Researcher: An isoleucine on a glycine-rich loop marks this site on bacterial ferrous iron transport protein A.

The target sequence is: MENEAGEKRMPLTRLPEKKRAKVVEITGGAHLRDKLMGMGVYAGRELLKLSCIGLRGPVVVKTGRSVVAIGYGMAGKITVEAL

The starting antibody Fv, numbered sequentially along each chain, is: VH: QVQLQQSGPRLVRPSQTLSLTCAISGDSSSEGFELVSWIRQSPSRGLEWLGRTISHFLGNNDYAVSVKSRITVNPDTSRNQFTLQLNSVTPEDTALYYCAREKTVNRFLFLAYWGQGTLVTVSS VL: QSALTQPASVSGSPGQSITISCTGTSSDGGRYGGVSWYQQHPDKAPKVLLYDVSKRPSGVSSRFSGSKSGNTASLTISGLQAEDQADYHCSSQGSNNRFVFGGGTKLTVL

Modelled complex:
């Protein structure tokens, strides 16, 4: 969902490739948040979207020096704010 | 210069687990992950894609419906290796097994680099 | 999930052009990721020739070209050479990112 301004907040699945963003929130419950945190994805963290795999496949992001692929459904539950 | 080297047993008895390993070398890419699939080939069914996994992945692997209940593909990112396990095999699983590294370009996937193949026979 | 139909065999003489067809049905109303082509010599692993219907990876000769019309994709080999004698496989990427392969076509160069 877009914020009131309508242009900066979006699900990670909608962030353009090669775009930096900050994680705003992660919905979908504590288990998902814990798993994502263990992989370096948490609220306030800056990430770079590198690519998407296939049509509705995993989203590849870089957080610091780490690269992680996140399944499409899980990525849709990560709200980011474009930088 | 990317090379995929396969290893694993060539003979497996019915009801056992077929287990193969694929090691990837020669890739100096800065992408930070590997996208690996397993494919098998038999005279009766031709080429069959079995499934894929990704190194450093949070999510569910994609598997072919025909084998989904019996297959697992696991990465070993510390060794840049990938394993295929196919449980409860029957003689119909006799085939030449390949691992392959996929590439994605503008959301199109293709099997860019293939291993040498491992002929696995399932028989008593 | 669509079946891909290829002719079992085709033949041509050196220097000619030949075309191998790959016909499928739309599995998700025409929403699939594209068609790829692979060449396989005897006792060798397949090698990618084309992806997304007509795109060539680096190192693949421009003698290999591809097109698609309706539900039929075509691989065309121009200037046929003896080393083109091989099996040719088409594949498609379904909307679920699964690969489906055609039955393969044996090309004989006479």
């Amino acid at each position: 969902m877009e914020n009131e301004a309508g242009e900066k907040r979006m699900p990670l699945t909608r962030l353009p490739e090669k775009k930096r963003a900050k994680v705003v929130e992660i919905t979908g419950g504590a288990h998902l948040r814990d798993k994502l945190m263990g992989m370096g994805v948490y609220a306030g963290r800056e990430l770079l979207k590198l690519s998407c795999i296939g049509l509705r496949g995993p989203v590849v992001v870089k957080t610091g020096r780490s690269v992680v692929a996140i399944g499409y459904g899980m990525a849709g539950k990560i709200t980011v704010e474009a930088l | 210069q990317v090379q995929l080297q396969q290893s694993g047993p060539r003979l497996v008895r019915p009801s056992q687990t077929l287990s193969l390993t694929c090691a990837i070398s020669g890739d100096s890419s800065s992408e930070g992950f590997e996208l690996v699939s397993w494919i098998r080939q038999s005279p009766s069914r031709g080429l069959e894609w079995l499934g894929r996994t990704i190194s450093h992945f949070l999510g569910n692997n994609d598997y072919a419906v025909s084998v989904k209940s019996r297959i697992t593909v696991n990465p070993d990112t510390s060794r840049n290796q990938f394993t295929l396990q196919l449980n409860s095999v029957t003689p119909e699983d006799t085939a030449l097994y390949y691992c392959a590294r996929e590439k994605t370009v503008n959301r199109f996937l293709f099997l860019a680099y293939w291993g040498q193949g491992t002929l696995v026979t399932v028989s008593s | 999930q669509s079946a891909l139909t290829q002719p079992a065999s085709v033949s041509g003489s050196p220097g000619q052009s030949i075309t191998i067809s790959c016909t499928g049905t739309s599995s998700d109303g025409g929403r699939y990721g594209g068609v790829s082509w692979y060449q396989q010599h005897p006792d060798k692993a397949p090698k990618v020739l084309l992806y997304d219907v007509s795109k060539r990876p680096s190192g693949v000769s421009s003698r290999f070209s591809g097109s698609k019309s309706g539900n039929t994709a075509s691989l065309t080999i121009s200037g046929l050479q003896a080393e083109d004698q091989a099996d040719y496989h088409c594949s498609s990427q379904g909307s679920n990112n699964r690969f489906v392969f055609g039955g393969g076509t044996k090309l004989t160069v006479l």

Modeller: Every structure and every shift in binding here is a computed prediction, unconfirmed by measurement.

Researcher: What does heavy-chain H56K do in CDR-H2?

Modeller: It is expected to leave affinity about the same, so the start remains the working design. Histidine and lysine both hydrogen-bond to target Ala69 backbone to backbone, a link that uses neither side chain.

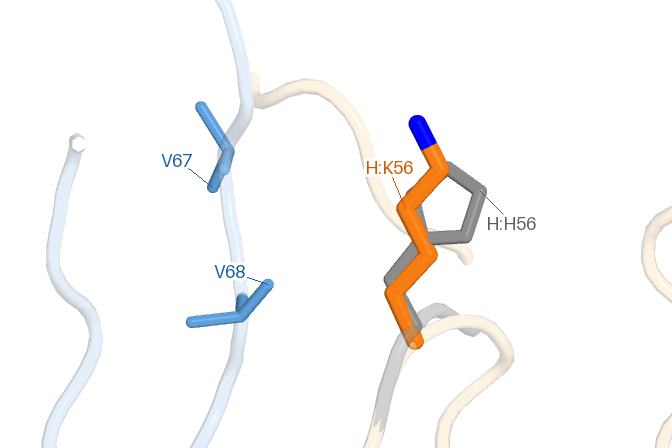
Heavy-chain H56K near target Val67 and Val68, with the old side chain gray, the new one orange and target residues blue. Only one of the repeated predictions is pictured each time, with dashes for its possible hydrogen bonds; the discussion ignores those that don't recur across predictions.

Researcher: And heavy-chain T104N, in CDR-H3?

Modeller: The calculation favors it, and it becomes the working design. Threonine only grazes target Cys52 and Gly54, whereas asparagine hydrogen-bonds to both backbones, probably because its amide reaches farther. Both it and heavy-chain Leu109 now rest against target Ile53.

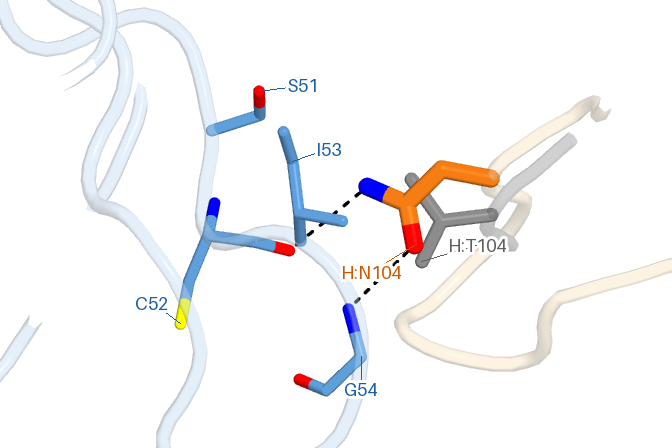
Heavy-chain T104N beside target Cys52, Ile53 and Gly54.

Researcher: How does heavy-chain H56K fare on that background?

Modeller: Predicted affinity hardly moves, and the mutation is set aside. The bond to target Ala69 persists, while light-chain Asn97 gains packing against target Leu55 and heavy-chain Leu109 loses target Ile53.

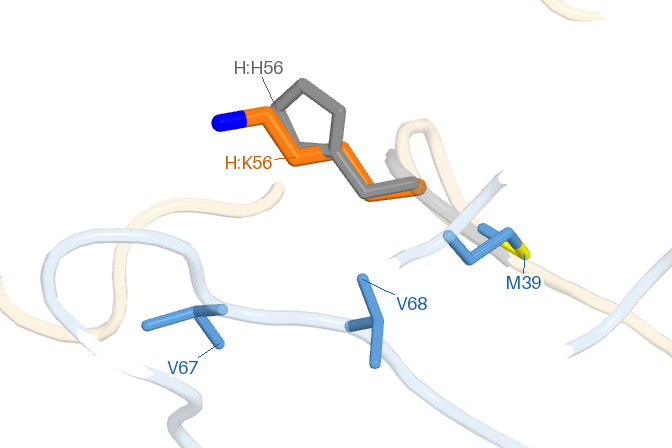
Heavy-chain H56K with target Met39, Val67 and Val68.

Researcher: What about light-chain N97T, in CDR-L3?

Modeller: It is expected to reduce affinity, so asparagine stays. Asparagine lies against target Gly54 and hydrogen-bonds to the backbone of target Leu55. The shorter, branched threonine only brushes the loop, apparently unable to reach that bond.

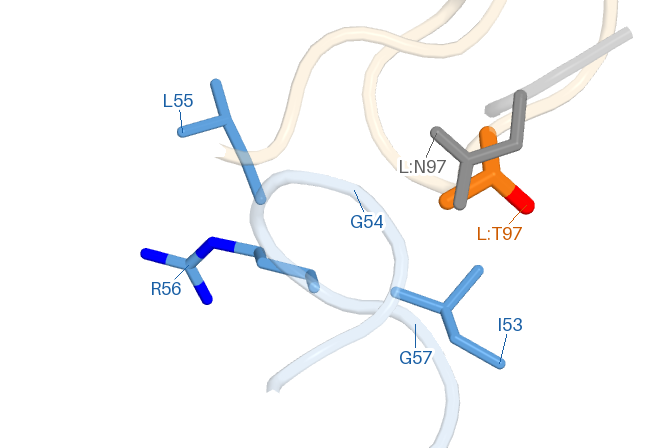
Light-chain N97T along the target loop from Ile53 to Gly57.

Researcher: And heavy-chain F33I, in CDR-H1?

Modeller: This mutation is expected to enhance affinity and is carried forward. Phenylalanine contacts target Ile53, Val60 and Val67, while isoleucine settles on Val67 and Val68. A compact, branched hydrophobe may fit that strand better. Heavy-chain Glu31 also gains target Leu50, and light-chain Asn97 packs against target Leu55, though heavy-chain Ile54 loses its packing with target Pro58 and Ala69.

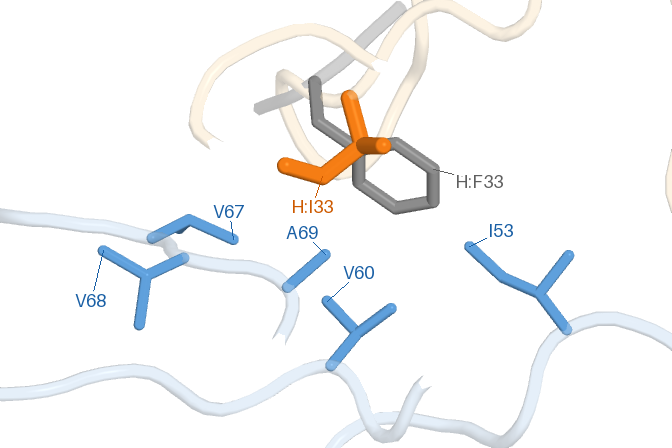
Heavy-chain F33I among target Ile53, Val60, Val67 and Val68.

Researcher: What happens with heavy-chain G59N, in CDR-H2?

Modeller: The calculation strongly disfavors it. Glycine sits lightly by target Gly71 and Met74. Asparagine presses against Gly71, but heavy-chain Leu58 loses its backbone hydrogen bond to that residue, and heavy-chain Ile33 loses target Val68. The added side chain may displace the antibody loop.

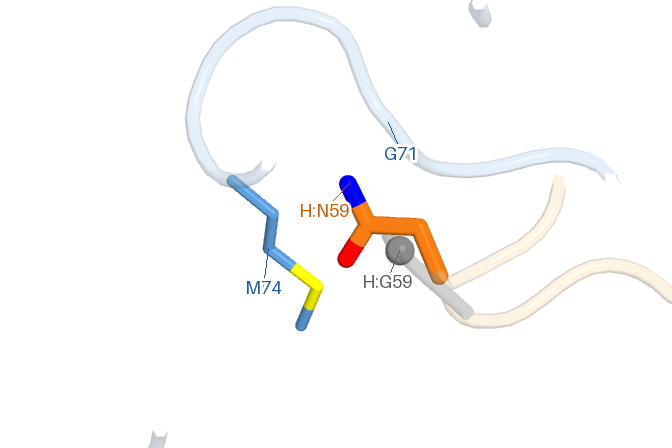
Heavy-chain G59N beside target Gly71 and Met74.

Researcher: How about heavy-chain E31L/H56L/L58R with light-chain R31F?

Modeller: That design is expected to reduce affinity greatly. Heavy-chain Leu58 nestles among target Lys35, Leu36, Met39 and Met74 and forms backbone bonds with target Ala69 and Gly71. Arginine keeps only Met39, and its charge probably suits this greasy patch poorly. Heavy-chain Leu31 lacks glutamate's hydrogen bond to target Ser51, and heavy-chain Leu56 loses the Ala69 bond. Light-chain position 31 has no lasting contact either way. The blame cannot be assigned to one mutation.

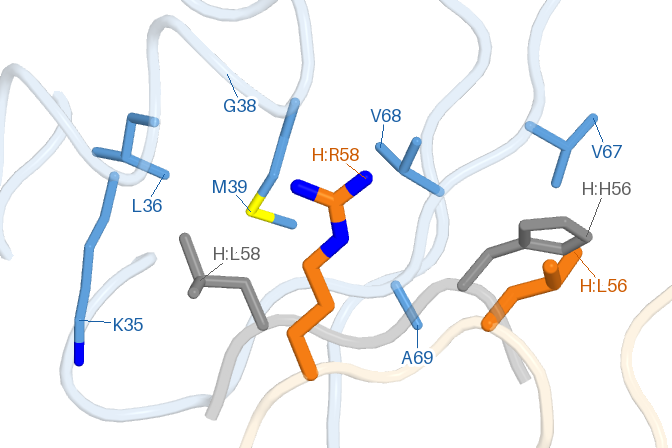
Heavy-chain H56L/L58R with target Lys35, Leu36, Met39 and Ala69.

Researcher: And light-chain Y32L, in CDR-L1?

Modeller: The calculation is indifferent, so the working design stands. Neither tyrosine nor leucine holds a stable contact with the target.

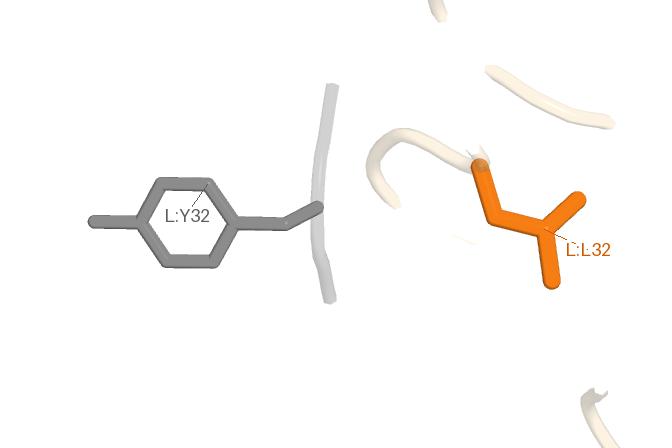
Light-chain Y32L, with the old binder laid onto the new pose and no target residue close enough to draw.

Researcher: What does heavy-chain G59S do?

Modeller: It is disfavored by the calculation. Serine adds a hydrogen bond to the backbone of target Gly71, but heavy-chain Leu58 loses its own bond there, which seems a poor exchange.

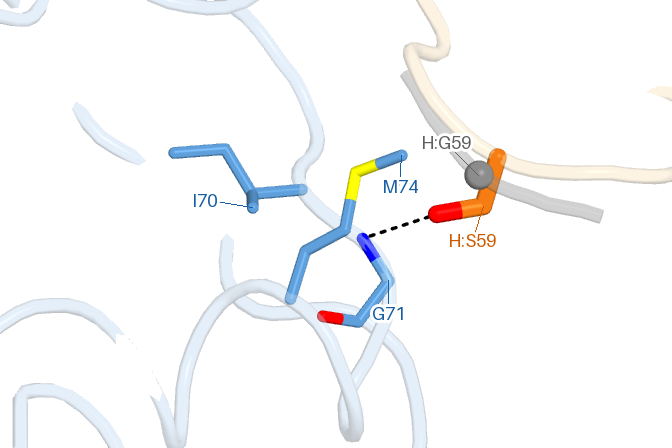
Heavy-chain G59S near target Ile70, Gly71 and Met74.

Researcher: And heavy-chain I54P/H56F/R107V with light-chain Q93F?

Modeller: A large drop in affinity is expected. The design cannot be placed reliably on the target, so its contacts are unknown. Beforehand, heavy-chain Arg107 forms a salt bridge with target Glu17 and lies against target Cys52 and Gly54, heavy-chain His56 bonds to target Ala69, and the other two residues touch only lightly. Valine cannot form that salt bridge, but any of the mutations could contribute.

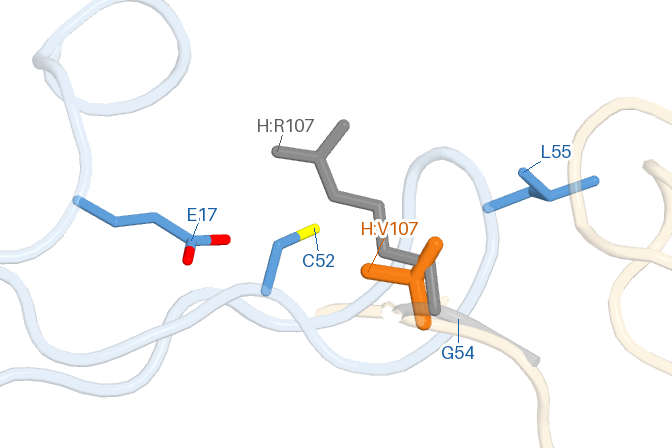
Heavy-chain R107V laid onto the earlier design's pose, with target Glu17, Cys52, Gly54 and Leu55.

Researcher: What about heavy-chain H56K with light-chain Y32L/G94V/F99L?

Modeller: Together they are expected to enhance affinity, and this becomes the working design. Lysine keeps the backbone bond to target Ala69. None of the new light-chain residues steadily contacts the target, and of the old ones Gly94 merely skims target Leu55. However, light-chain Asn97 gains a hydrogen bond to the backbone of target Ile53. Since H56K and Y32L each look neutral alone, the CDR-L3 mutations may help by reshaping their loop, though no design isolates them.

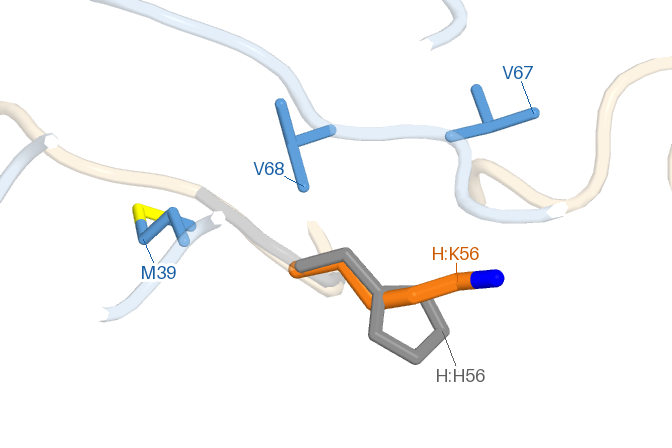
Heavy-chain H56K beside target Met39, Val67 and Val68.

Researcher: How does heavy-chain K56L compare?

Modeller: The calculation disfavors it, so lysine stays. The backbone bond to target Ala69 survives, leaving the result unexplained by contacts. This position may prefer a polar side chain, such as histidine or lysine.

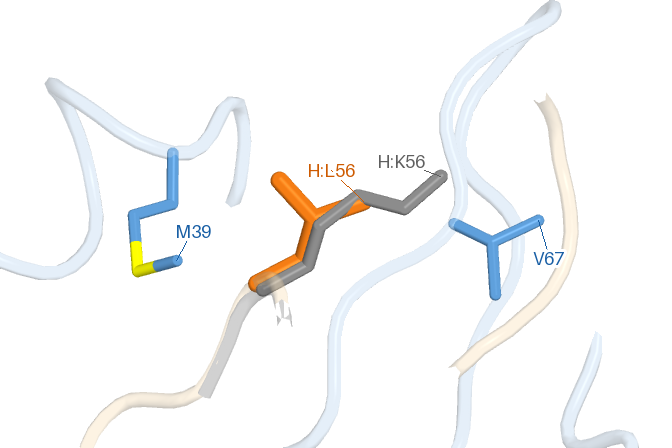
Heavy-chain K56L near target Met39 and Val67.

Researcher: And heavy-chain G59A?

Modeller: It is expected to reduce affinity sharply. Alanine grazes target Gly71 where glycine grazes Met74, and heavy-chain Phe57 loses its packing against Gly71. Alanine, serine and asparagine all fare worse than glycine, suggesting that the loop needs its small size or backbone freedom.

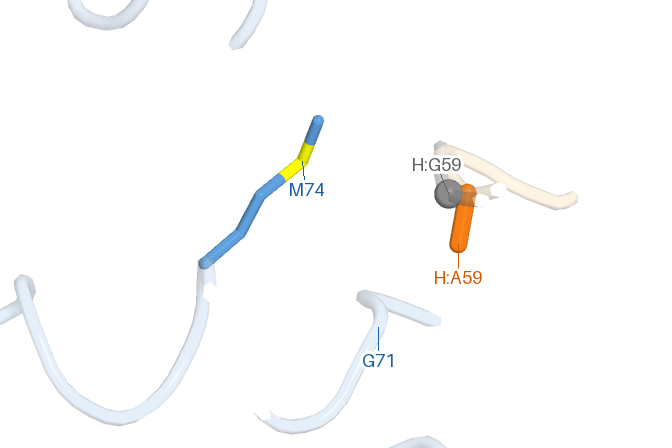
Heavy-chain G59A with target Gly71 and Met74.

Researcher: What comes of heavy-chain E31T/I33F/N104V/V105P?

Modeller: This design is strongly disfavored by the calculation. In the heavy chain, Thr31 gives up target Leu50 and Ser51, Phe33 returns to target Ile53, Val60 and Val67, and position 105 still makes no stable contact. Heavy-chain Val104 keeps target Ile53 but has no amide to bond with the loop backbone. Heavy-chain Arg107 also loses its salt bridge. The missing polar links plausibly matter, though their effects cannot be separated.

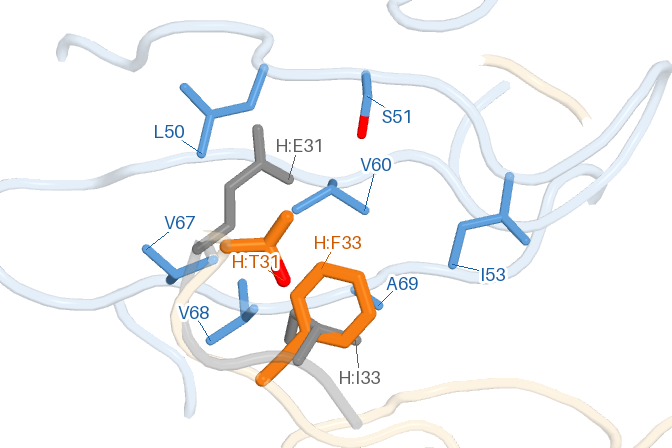
Heavy-chain E31T/I33F among target Leu50, Ser51, Ile53, Val60 and Val67.

Researcher: And heavy-chain E31K/I33Y/K56H/L58T?

Modeller: Predicted affinity falls steeply. Heavy-chain Thr58 retains none of leucine's helix packing or backbone bonds, and heavy-chain His56 meets target Val67 instead of bonding to Ala69. Heavy-chain Lys31 loses the hydrogen bond to target Ser51, which heavy-chain Tyr33 picks up while shifting onto target Ile53 and Val60. Loosening CDR-H2 is a likely cause, but no single mutation is isolated.

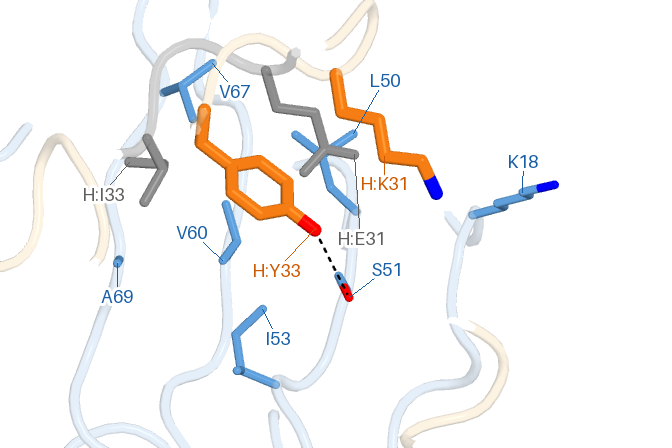
Heavy-chain E31K/I33Y near target Leu50, Ser51, Ile53 and Val60.

Researcher: What about heavy-chain F57R/L58D/G59A/R107S?

Modeller: The calculation heavily disfavors it and gives no trustworthy arrangement of the complex. Charges replace the phenylalanine lying on target Pro58, Ala69 and Gly71 and the leucine facing the target helices. The glycine and the arginine paired with target Glu17 also go, so several losses may add up.

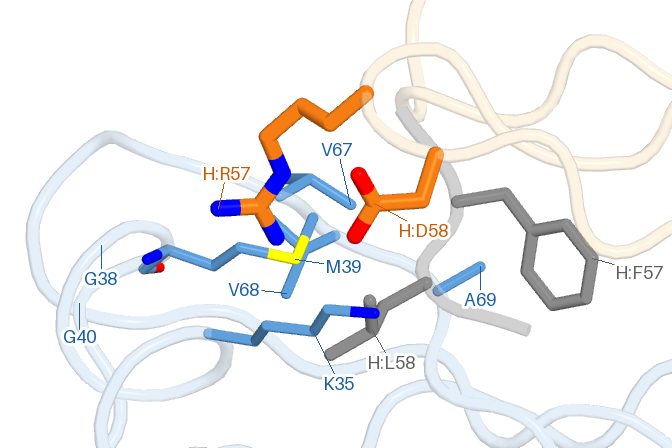
Heavy-chain F57R/L58D laid onto the earlier design's pose, with target Lys35, Met39, Val67 and Ala69.

Researcher: And heavy-chain I33M?

Modeller: It is expected to reduce affinity substantially. Methionine keeps target Val67 and Val68 and adds Ala69, while heavy-chain Ile54 loses target Ile53. These contacts hardly explain so large a drop. As with phenylalanine, a longer side chain may fit less well than compact isoleucine.

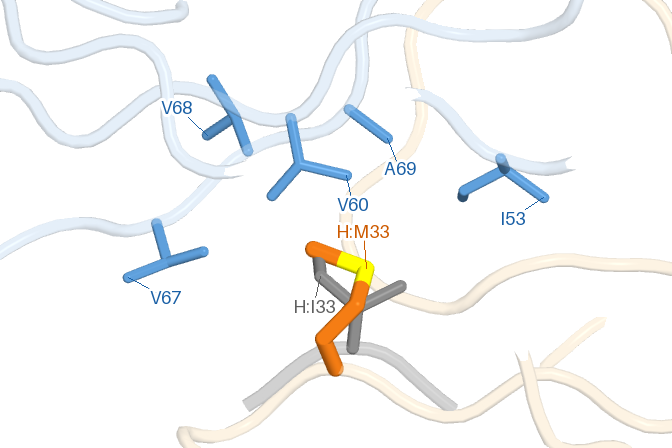
Heavy-chain I33M among target Ile53, Val67, Val68 and Ala69.

Researcher: Which design ranks highest overall?

Modeller: The one carrying heavy-chain F33I/H56K/T104N and light-chain Y32L/G94V/F99L. These mutations together are expected to enhance affinity greatly over the start, and the interface is predicted with confidence.

Its sequence is: VH: QVQLQQSGPRLVRPSQTLSLTCAISGDSSSEGIELVSWIRQSPSRGLEWLGRTISKFLGNNDYAVSVKSRITVNPDTSRNQFTLQLNSVTPEDTALYYCAREKNVNRFLFLAYWGQGTLVTVSS VL: QSALTQPASVSGSPGQSITISCTGTSSDGGRLGGVSWYQQHPDKAPKVLLYDVSKRPSGVSSRFSGSKSGNTASLTISGLQAEDQADYHCSSQVSNNRLVFGGGTKLTVL

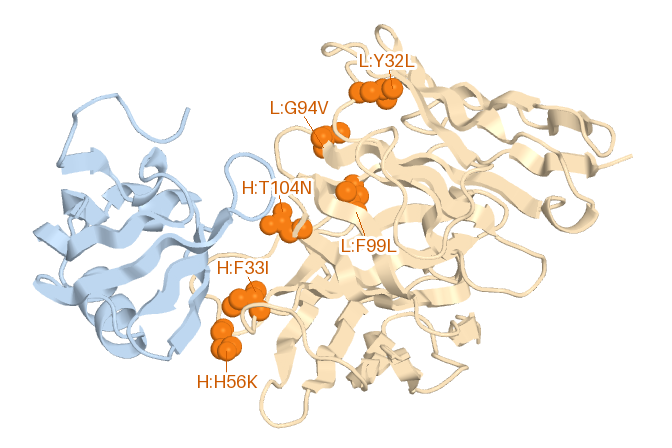
The whole final complex, with the target pale blue, the binder pale orange and side chains that differ from the start as orange spheres.

Researcher: What does this target want from a binder?

Modeller: The predictions favor hydrophobic packing combined with hydrogen bonds to the target's backbone. On the heavy chain, that means compact Ile33 against target Val67 and Val68, aromatic Phe57 on target Pro58, and Leu58 against the target helices. Backbone bonds from heavy-chain positions 56 and 58 hold the target's Ala69 to Gly71 stretch, with lysine or histidine preferred at 56 and glycine at 59.

Around target Ile53, the predictions favor the amides of heavy-chain Asn104 and light-chain Asn97, alongside heavy-chain Glu31 bonding to target Ser51 and heavy-chain Arg107 pairing with target Glu17. They disfavor threonine at light-chain 97 and, on the heavy chain, phenylalanine or methionine at 33, leucine at 56 and added bulk at 59. Replacing heavy-chain Leu58 or Arg107 also looks costly, although that evidence comes only from combined mutations.